# A nanobody against a DUF6869 domain-containing protein

The target was a DUF6869 domain-containing protein from Gammaproteobacteria: MEMEEFNAWVDAYIEVHDSDGANDEHHPCYWAIEKFADMEMDFPDLNWAAMLQIISTTTSDSVIQSLAEGPLEELVELHGVEYIDKIEKEAQSNLNFRLLLRELIETTDKTIWNRILRARSDD

The starting nanobody, numbered sequentially along its chain, was: EVQLQASGGGLVQAGGSLRLSCAASRSLDDFIAMGWYRQAPGKQRELVASIITDDYTYYPDSVKGRFAISRDNAENTVYLQMNSLKPEDTAVYYCNTQDIGTKEFWGQGTQVTVSS

Co-folded model of the target and the binder:
């Protein structure tokens, strides 16, 4: 994927959720939602990079909530053992990422969930 | 500020190989993507290789199978291995990186000339 395609994906994800297009499979940006799902099993690093780029670009509540309910939830459920160290490290230095983590619902793996709870805390 | 220094260009006969290097002034882990572009006289700059994170590479059809991008995190260096070079590969080659804030950084070009 070239950088222009990656940046187009990031912009389309923001647009589809800011325009209430997430419930319309014919929305011109709907493909950006589908791309996260298509990539989640085999390309978690790409989804991780895209999520970080999105939260660096916008503070929209609708976008942040959608990331937490979709791409981030799936990343943790599918790759939580592999990603928990990255999640903790990012939360130490990225306030927007901590804010995204606070929207995440309790994960299936309770050991990972307890580490997420500590990582997203100001304490 | 990020500094990128590209090197390894030169004159080579058709069918030959070159390896370009792009040394970064800070850790490659700070970037989400890295790439190589080229620009021949009178043409627009075009992408010839990109890598997003450690694993996701892309090549246009014109170089696919002949060029390979790689990274060395210990040396903060991105490489472009160019094999089976053709006269149409003659161009100035540029490396770039993108950090998480969509801020792009560009290196100075290195000339590659492929003689028939």
């Amino acid at each position: 994927m070239e950088m222009e395609e990656f940046n187009a994906w990031v912009d389309a994800y923001i647009e589809v959720h800011d325009s209430d297009g997430a419930n319309d499979e014919h929305h011109p940006c709907y493909w950006a939602i589908e791309k996260f799902a298509d990539m989640e099993m085999d390309f978690p690093d790409l989804n991780w990079a895209a999520m970080l780029q999105i939260i660096s670009t916008t503070t929209s509540d609708s976008v942040i909530q959608s990331l937490a309910e979709g791409p981030l939830e799936e990343l943790v459920e599918l790759h939580g053992v592999e990603y928990i160290d990255k999640i903790e490290k990012e939360a130490q230095s990225n306030l927007n990422f901590r804010l995204l983590l606070r929207e995440l619902i309790e994960t299936t793996d309770k050991t990972i969930w307890n580490r997420i709870l500590r990582a997203r805390s100001d304490d | 500020e990020v500094q990128l220094q590209a090197s390894g260009g030169g004159l080579v006969q058709a069918g030959g190989s070159l390896r370009l290097s792009c040394a970064a002034s800070r850790s490659l882990d700070d970037f989400i993507a890295m790439g190589w572009y080229r620009q021949a006289p009178g043409k627009q700059r075009e992408l010839v290789a990109s890598i997003i994170t450690d694993d996701y590479t892309y090549y246009p059809d014109s170089v696919k199978g002949r060029f390979a991008i790689s990274r060395d995190n210990a040396e903060n260096t991105v490489y472009l291995q160019m094999n089976s070079l053709k006269p149409e590969d003659t161009a100035v080659y540029y490396c770039n990186t993108q950090d998480i804030g969509t801020k792009e950084f560009w290196g100075q070009g290195t000339q590659v000339t492929v003689s028939s």

Every structure and effect described here came from a computed prediction of the interface, and none was measured.

## Step 1: A33R and S50N

The binder's A33 in CDR1 became arginine, and S50 in CDR2 became asparagine. Neither had reliable contacts, because the starting design could not be placed confidently on the target. The pair rendered the binder less potent in the prediction. Its placement remained uncertain, leaving no contacts to explain the decline, and the starting design was kept.

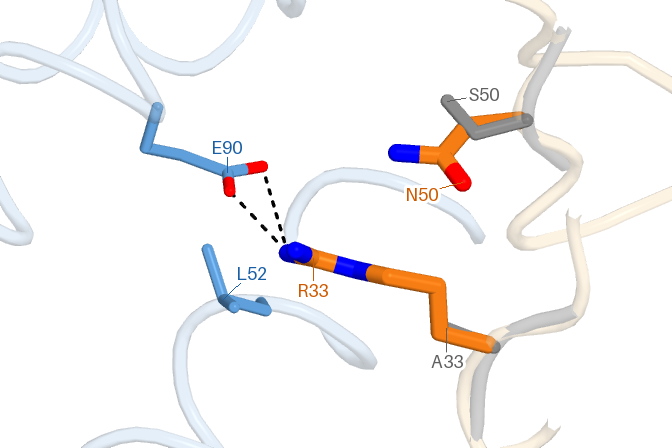
A33R and S50N with target L52 and E90, the old binder laid onto the new pose; old side chains are gray, new ones orange and target residues blue. Each close-up shows one of several predicted models, with close polar atoms joined by dashes; the description keeps to bonds found in a majority of the models.

## Step 2: I52Y and T102S

Tyrosine replaced I52 in CDR2 and serine replaced T102 in CDR3, both still without known partners. When the binder took on these substitutions, its predicted engagement was impaired. Again no dependable pose offered an explanation, and both were dropped.

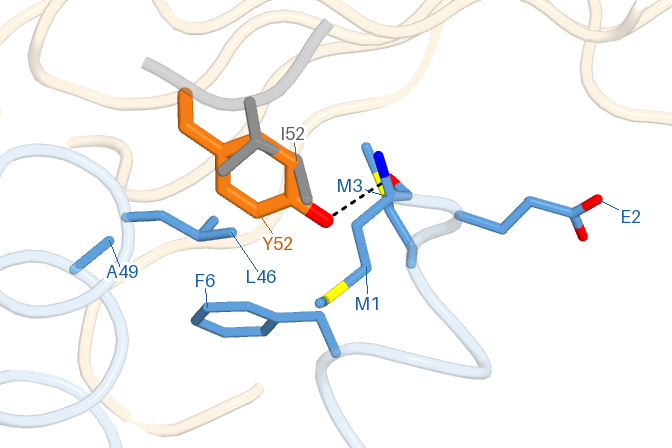
I52Y with target M1, M3, F6 and L46.

## Step 3: D54E and Y56N

In CDR2 of the still unplaced binder, D54 was lengthened to glutamate and Y56 became asparagine. With these introduced, predicted affinity rose, making this the best design so far. A pose emerged in which N56 hydrogen-bonded to the backbone of target M1 and packed against target L46, while E54 had no steady partner. The smaller residue at 56 may have let the loop settle, although the two effects were not separated.

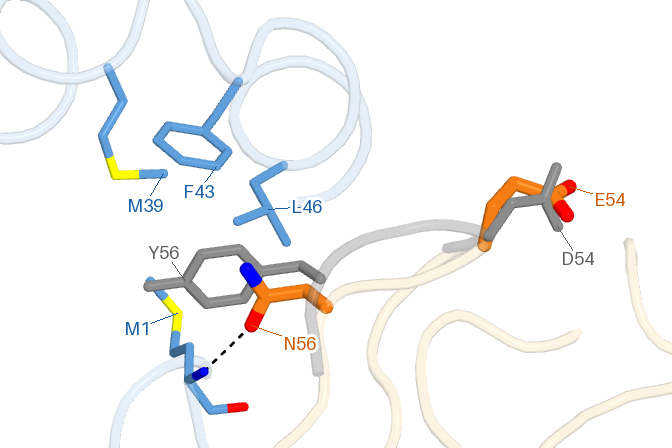
Y56N and D54E with target M1, F43 and L46.

## Step 4: Q98E and I100Y

In CDR3, Q98, hydrogen-bonded to target N7, became glutamate, and I100, resting on target L52, became tyrosine. Predicted binding went down sharply, and the pair was discarded. The pose was no longer trustworthy. Glutamate lacked the amide's hydrogen-bond donor and brought negative charge toward an acidic target, while tyrosine may have been too large beside L52.

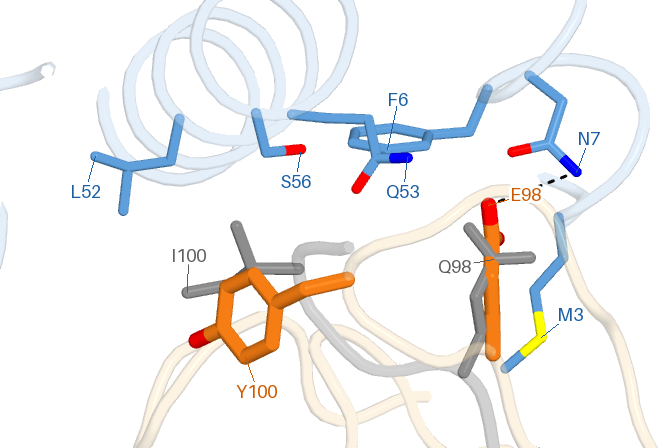
I100Y and Q98E with target N7, L52 and Q53.

## Step 5: S50M and G101Q

The binder's S50, which grazed target M1, E2 and M3, became methionine. G101 in CDR3, which brushed target Q53 and S56, became glutamine. Relative to the best design so far, the pair made the binder far less potent in the model and was not kept. No reliable pose remained, perhaps because these light contacts left little room for long side chains.

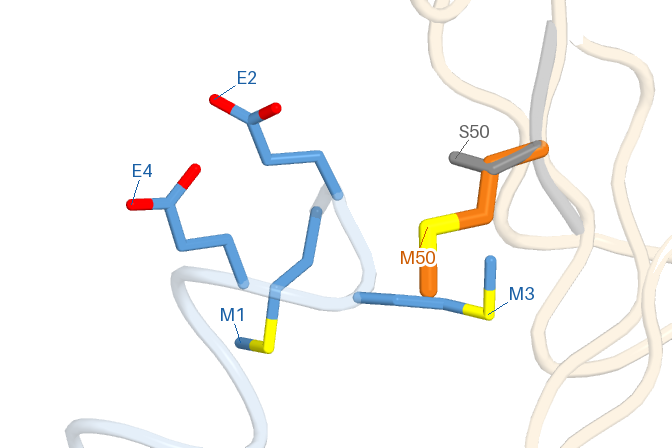
S50M, laid onto the earlier design's pose, with target M1, E2 and M3.

## Step 6: G35Q and G101A

The binder's G35 in CDR1, which had no steady target contact, became glutamine, and G101, near target Q53 and S56, became alanine. Predicted engagement was severely impaired, so both glycines stayed. The model could no longer place the binder. Glutamine at 35 might have disturbed the nanobody's own packing, but the contacts did not reveal the cause.

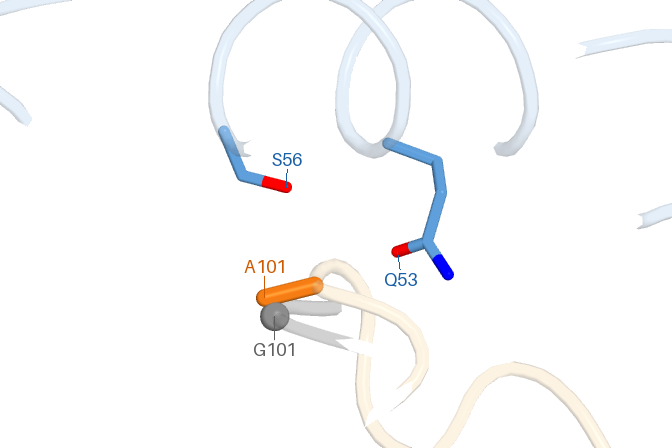
G101A, laid onto the earlier design's pose, with target Q53 and S56.

## Step 7: S50Y and D55H

Tyrosine replaced the binder's S50, at the target's N-terminus, and histidine replaced CDR2's D55, whose negative charge lay close to that of target D45. With these introduced, computed affinity fell, and neither was retained. The pose became uncertain. Any relief of charge repulsion may have been outweighed by the bulk of the new rings.

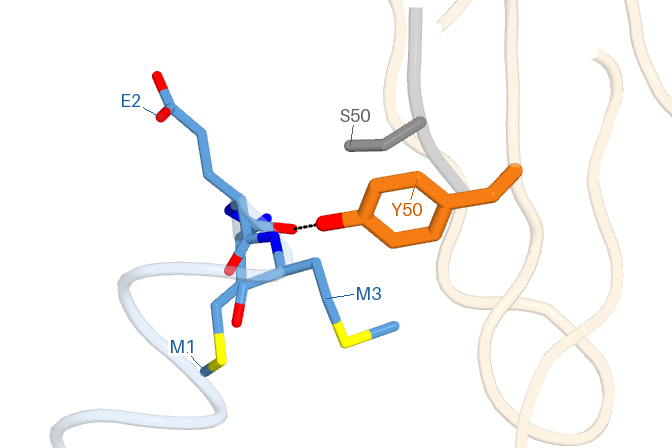
S50Y with target M1, E2 and M3.

## Step 8: T53P and N56S

In CDR2, T53, which packed against and hydrogen-bonded to target D45, became proline. N56, which met target M1 and L46, became serine. Predicted binding went down, and the pair was set aside. With no firm pose to inspect, plausible causes were proline constraining the loop and serine falling short of asparagine's partners.

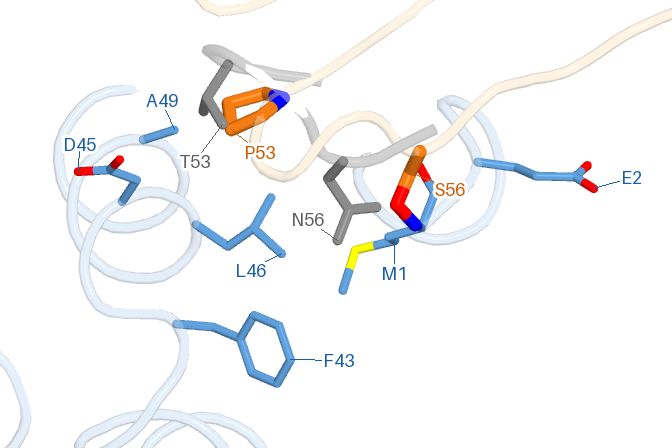
N56S and T53P with target M1, D45 and L46.

## Step 9: M34V and D55T

The binder's M34 in CDR1, without a steady target contact, became valine, and D55, beside target D45, became threonine. The pair rendered the binder more potent in the prediction, and both were carried forward. T55 hydrogen-bonded to D45, while V34 remained out of steady contact. Exchanging a repelling carboxylate for a small hydrogen-bond donor was the likelier source of the gain, though it was not tested alone.

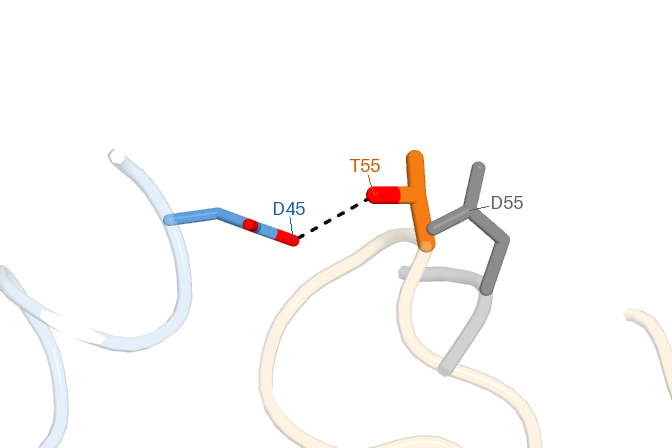
D55T with target D45.

## Step 10: S50M and Q98F

The binder's S50, lightly touching target M1, became methionine. Q98, which lay against target M3 and hydrogen-bonded to N7, became phenylalanine. Once the binder took these on, its modelled engagement was impaired, and both were rejected. Confidence in the pose disappeared. Phenylalanine could not supply the bond to N7, and methionine may again have crowded position 50.

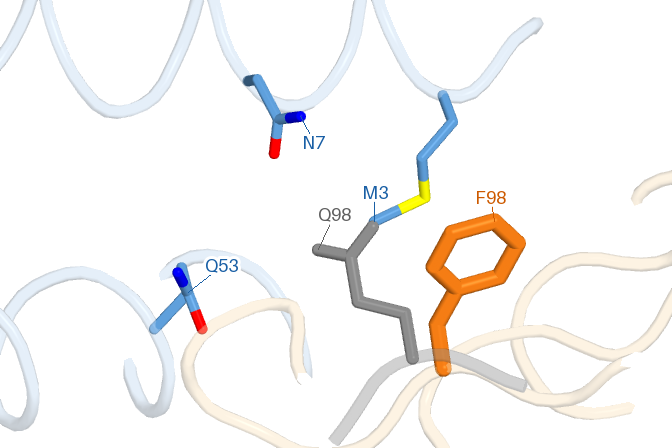
Q98F with target M3, N7 and Q53.

## Step 11: I52M and G101S

The binder's I52, nestled among target M1, M3, F6 and L46, became methionine. G101, whose backbone hydrogen-bonded to target Q53, became serine. With this pair, predicted affinity fell, and the step 9 design stood. The binder lost its defined position. Methionine may have fitted the hydrophobic patch less well than branched isoleucine, but serine's share was unknown.

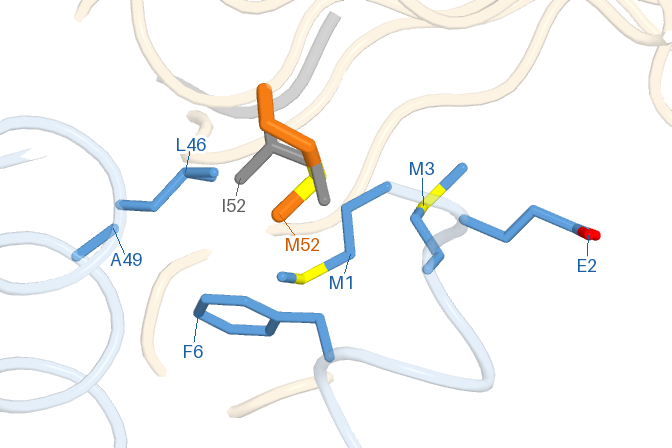
I52M with target M1, M3, F6 and L46.

## Step 12: T55V and Q98K

The binder's T55, hydrogen-bonded to target D45, became valine, and Q98, against target M3 and N7, became lysine. Computed binding went down, and neither was adopted. K98 preserved glutamine's contacts, but V55 only packed against D45, and the binder's A33 lost touch with M3. Since valine is shaped like threonine but has no hydroxyl, the result suggested that the hydrogen bond mattered.

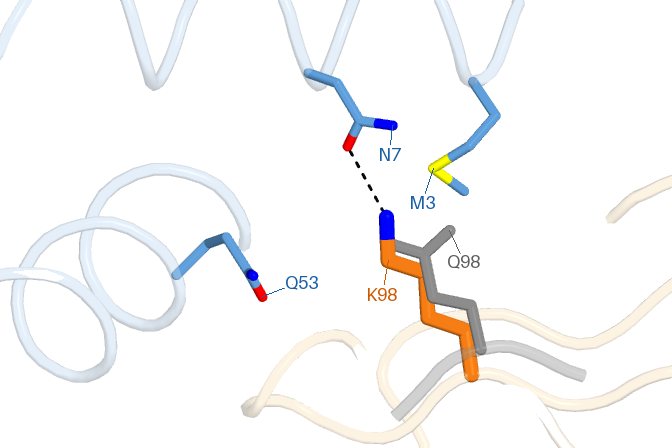
Q98K with target M3, N7 and Q53.

## Step 13: T53G and I100A

The binder's T53, packed and hydrogen-bonded against target D45, became glycine, and I100, on target L52, became alanine. The pair made the binder far more potent in the model, giving a new best design so far.

G53 only skimmed target D45 and A49, while A100 still reached L52. The backbones of binder E54 and T55 now hydrogen-bonded to D45, and binder D29 formed a salt bridge with target K89. These gains came despite the loss of the A33 contact with target M3 and the Q98 bond to target N7. Smaller side chains probably let the loops seat better, though neither substitution could be credited alone.

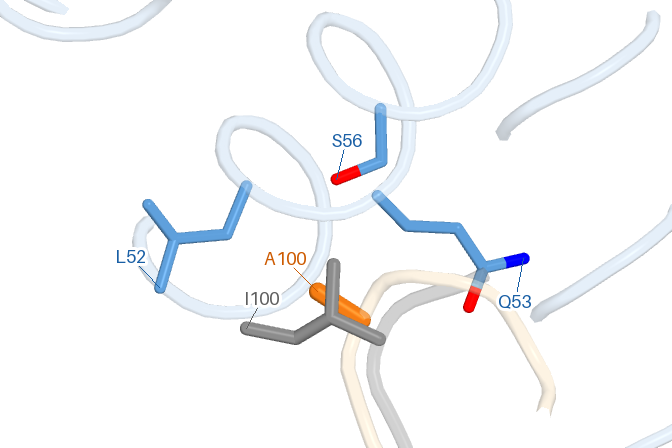
I100A with target L52, Q53 and S56.

## Step 14: I32W and T102H

In CDR1, I32, which packed against target F6 and A49, became tryptophan. In CDR3, T102, against target Q53, became histidine. Predicted engagement was greatly impaired, and the pair was dropped. No credible pose survived, possibly because the rings overfilled sites suited to compact, branched residues.

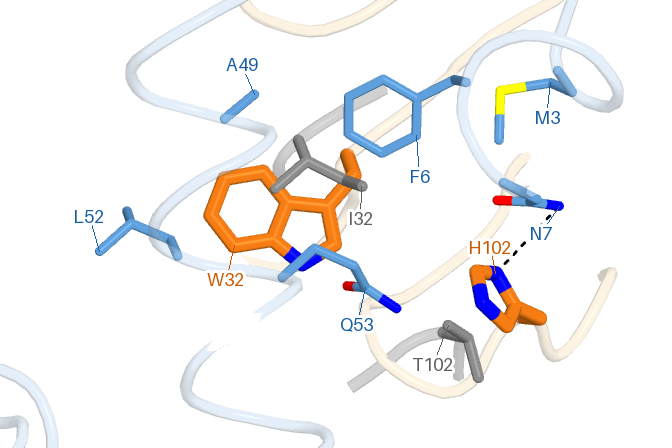
I32W and T102H with target F6, A49 and Q53.

## Step 15: I32D and Y58K

Aspartate replaced the binder's I32, on target F6 and A49, and lysine replaced CDR2's Y58, on target M1 and E2. With these introduced, predicted affinity fell steeply, and neither was kept.

K58 retained tyrosine's partners, but D32 had no steady contact and the pose shifted. Binder A33 reached target F6 and Q98 regained target N7, yet A100 and T102 lost their packing and T55 its backbone bond. Binder D29 also approached the like charge of target E90. A carboxylate facing a hydrophobic surface probably helped dislodge the binder.

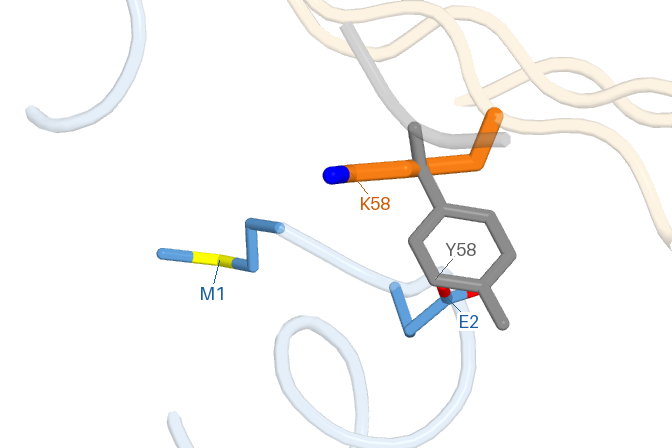
Y58K with target M1 and E2.

## Step 16: I52F and N56Y

The binder's I52, in the patch of target M1, M3, F6 and L46, became phenylalanine. N56, bonded to the M1 backbone and touching L46, became tyrosine. Modelled binding went far down, and the pair was discarded.

F52 kept the same partners, and Y56 lay against target F43 and L46 without the bond to M1. Binder L47, Q98 and A100 gained contacts, but E54 lost a salt bridge to target K86 and Y58 left target E2. The rings may have displaced CDR2, at a cost the new contacts could not repay.

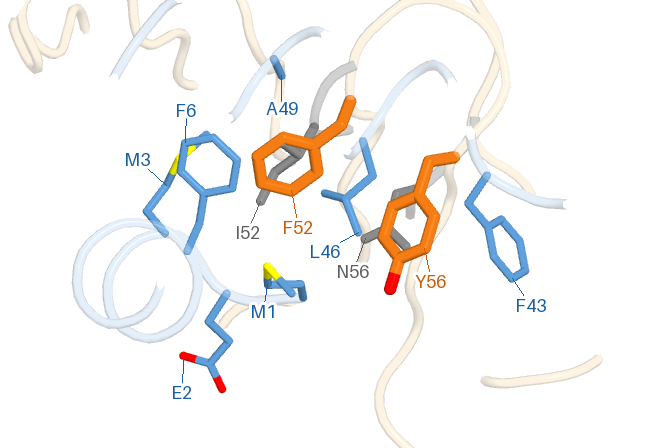
I52F and N56Y with target M1, F6, F43 and L46.

## Step 17: I32V and G53N

The binder's I32, against target F6 and A49, was shortened to valine, and G53, skimming target D45 and A49, became asparagine. The pair rendered the binder much less potent in the prediction and was not retained. Its placement became unreliable. Valine may have underfilled its site, or asparagine may have obstructed the loop's approach to D45.

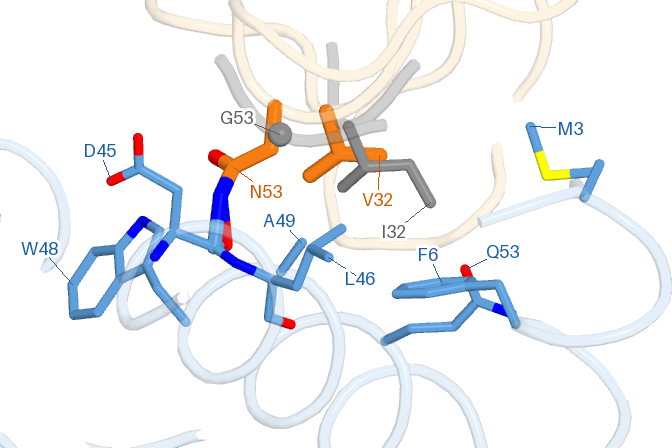
I32V and G53N with target F6, D45 and A49.

## Step 18: N56Y and Q98G

The binder's N56, at target M1 and L46, became tyrosine, and Q98, on target M3, became glycine. Expected engagement was strongly impaired, so the step 13 design stood.

Y56 kept asparagine's contacts and added packing on M1, while the G98 backbone bonded to target N7. However, the pose shifted. Binder I32 and A33 gained packing, but I52 left M3, E54 lost its backbone bond to target D45, and D29 parted from target K89. Tyrosine at 56 again looked too bulky, though removing the glutamine side chain could also have contributed.

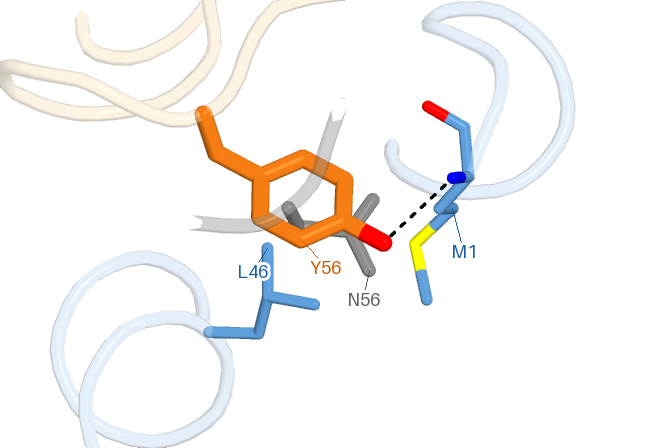
N56Y with target M1 and L46.

## Step 19: N56M and G101S

Methionine replaced the binder's N56, at target M1 and L46, and serine replaced G101, which just reached target S56. With these introduced, predicted affinity rose, and both were kept.

M56 gave up the backbone hydrogen bond but packed against target M1, F43 and L46, while S101 remained a marginal contact. Binder T55 added packing on target D45, and D29 lost its bridge to target K89. Flexible methionine probably fitted this hydrophobic surface better than a rigid ring or a short polar group. Serine's presence here also cast suspicion on I52M in step 11, although the background had changed.

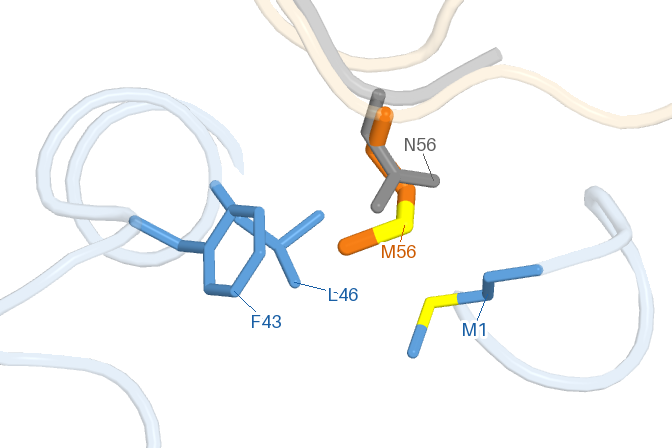
N56M with target M1, F43 and L46.

## The resulting design

The step 19 design was the best overall, with a confident modelled interface and far stronger predicted binding than the start. It carried M34V, T53G, D54E, D55T, Y56M, I100A and G101S.

Its sequence was: EVQLQASGGGLVQAGGSLRLSCAASRSLDDFIAVGWYRQAPGKQRELVASIIGETMTYYPDSVKGRFAISRDNAENTVYLQMNSLKPEDTAVYYCNTQDASTKEFWGQGTQVTVSS

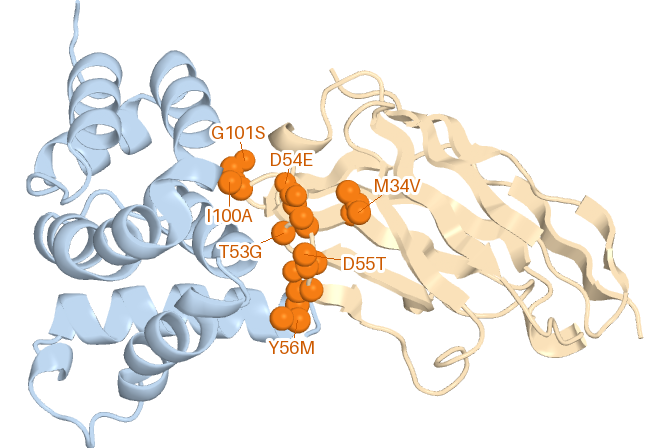
The final complex, with the target pale blue, the binder pale orange and side chains that differ from the start as orange spheres.

## What the predictions favored

The predictions favored a hydrophobic center of moderately sized side chains. The binder's I52, I32 and M56 together covered target M1, M3, F6, F43, L46 and A49, with Y58 alongside on M1 and E2. In CDR3, glutamine at 98 lay on target M3, a small alanine at 100 on L52, and threonine at 102 on Q53.

Target D45 was the polar anchor. It was best served by glycine at binder position 53, backbone hydrogen bonds from 54 and 55, and a small hydroxyl-bearing side chain at 55. The binder's acidic D29 and E54 paired with target K86.

The predictions argued against negative charge at binder positions 32 and 55, larger residues at 50 and 53, and aromatic rings at 32, 52, 56 and 100. Because substitutions came in pairs, each of these preferences remained an inference.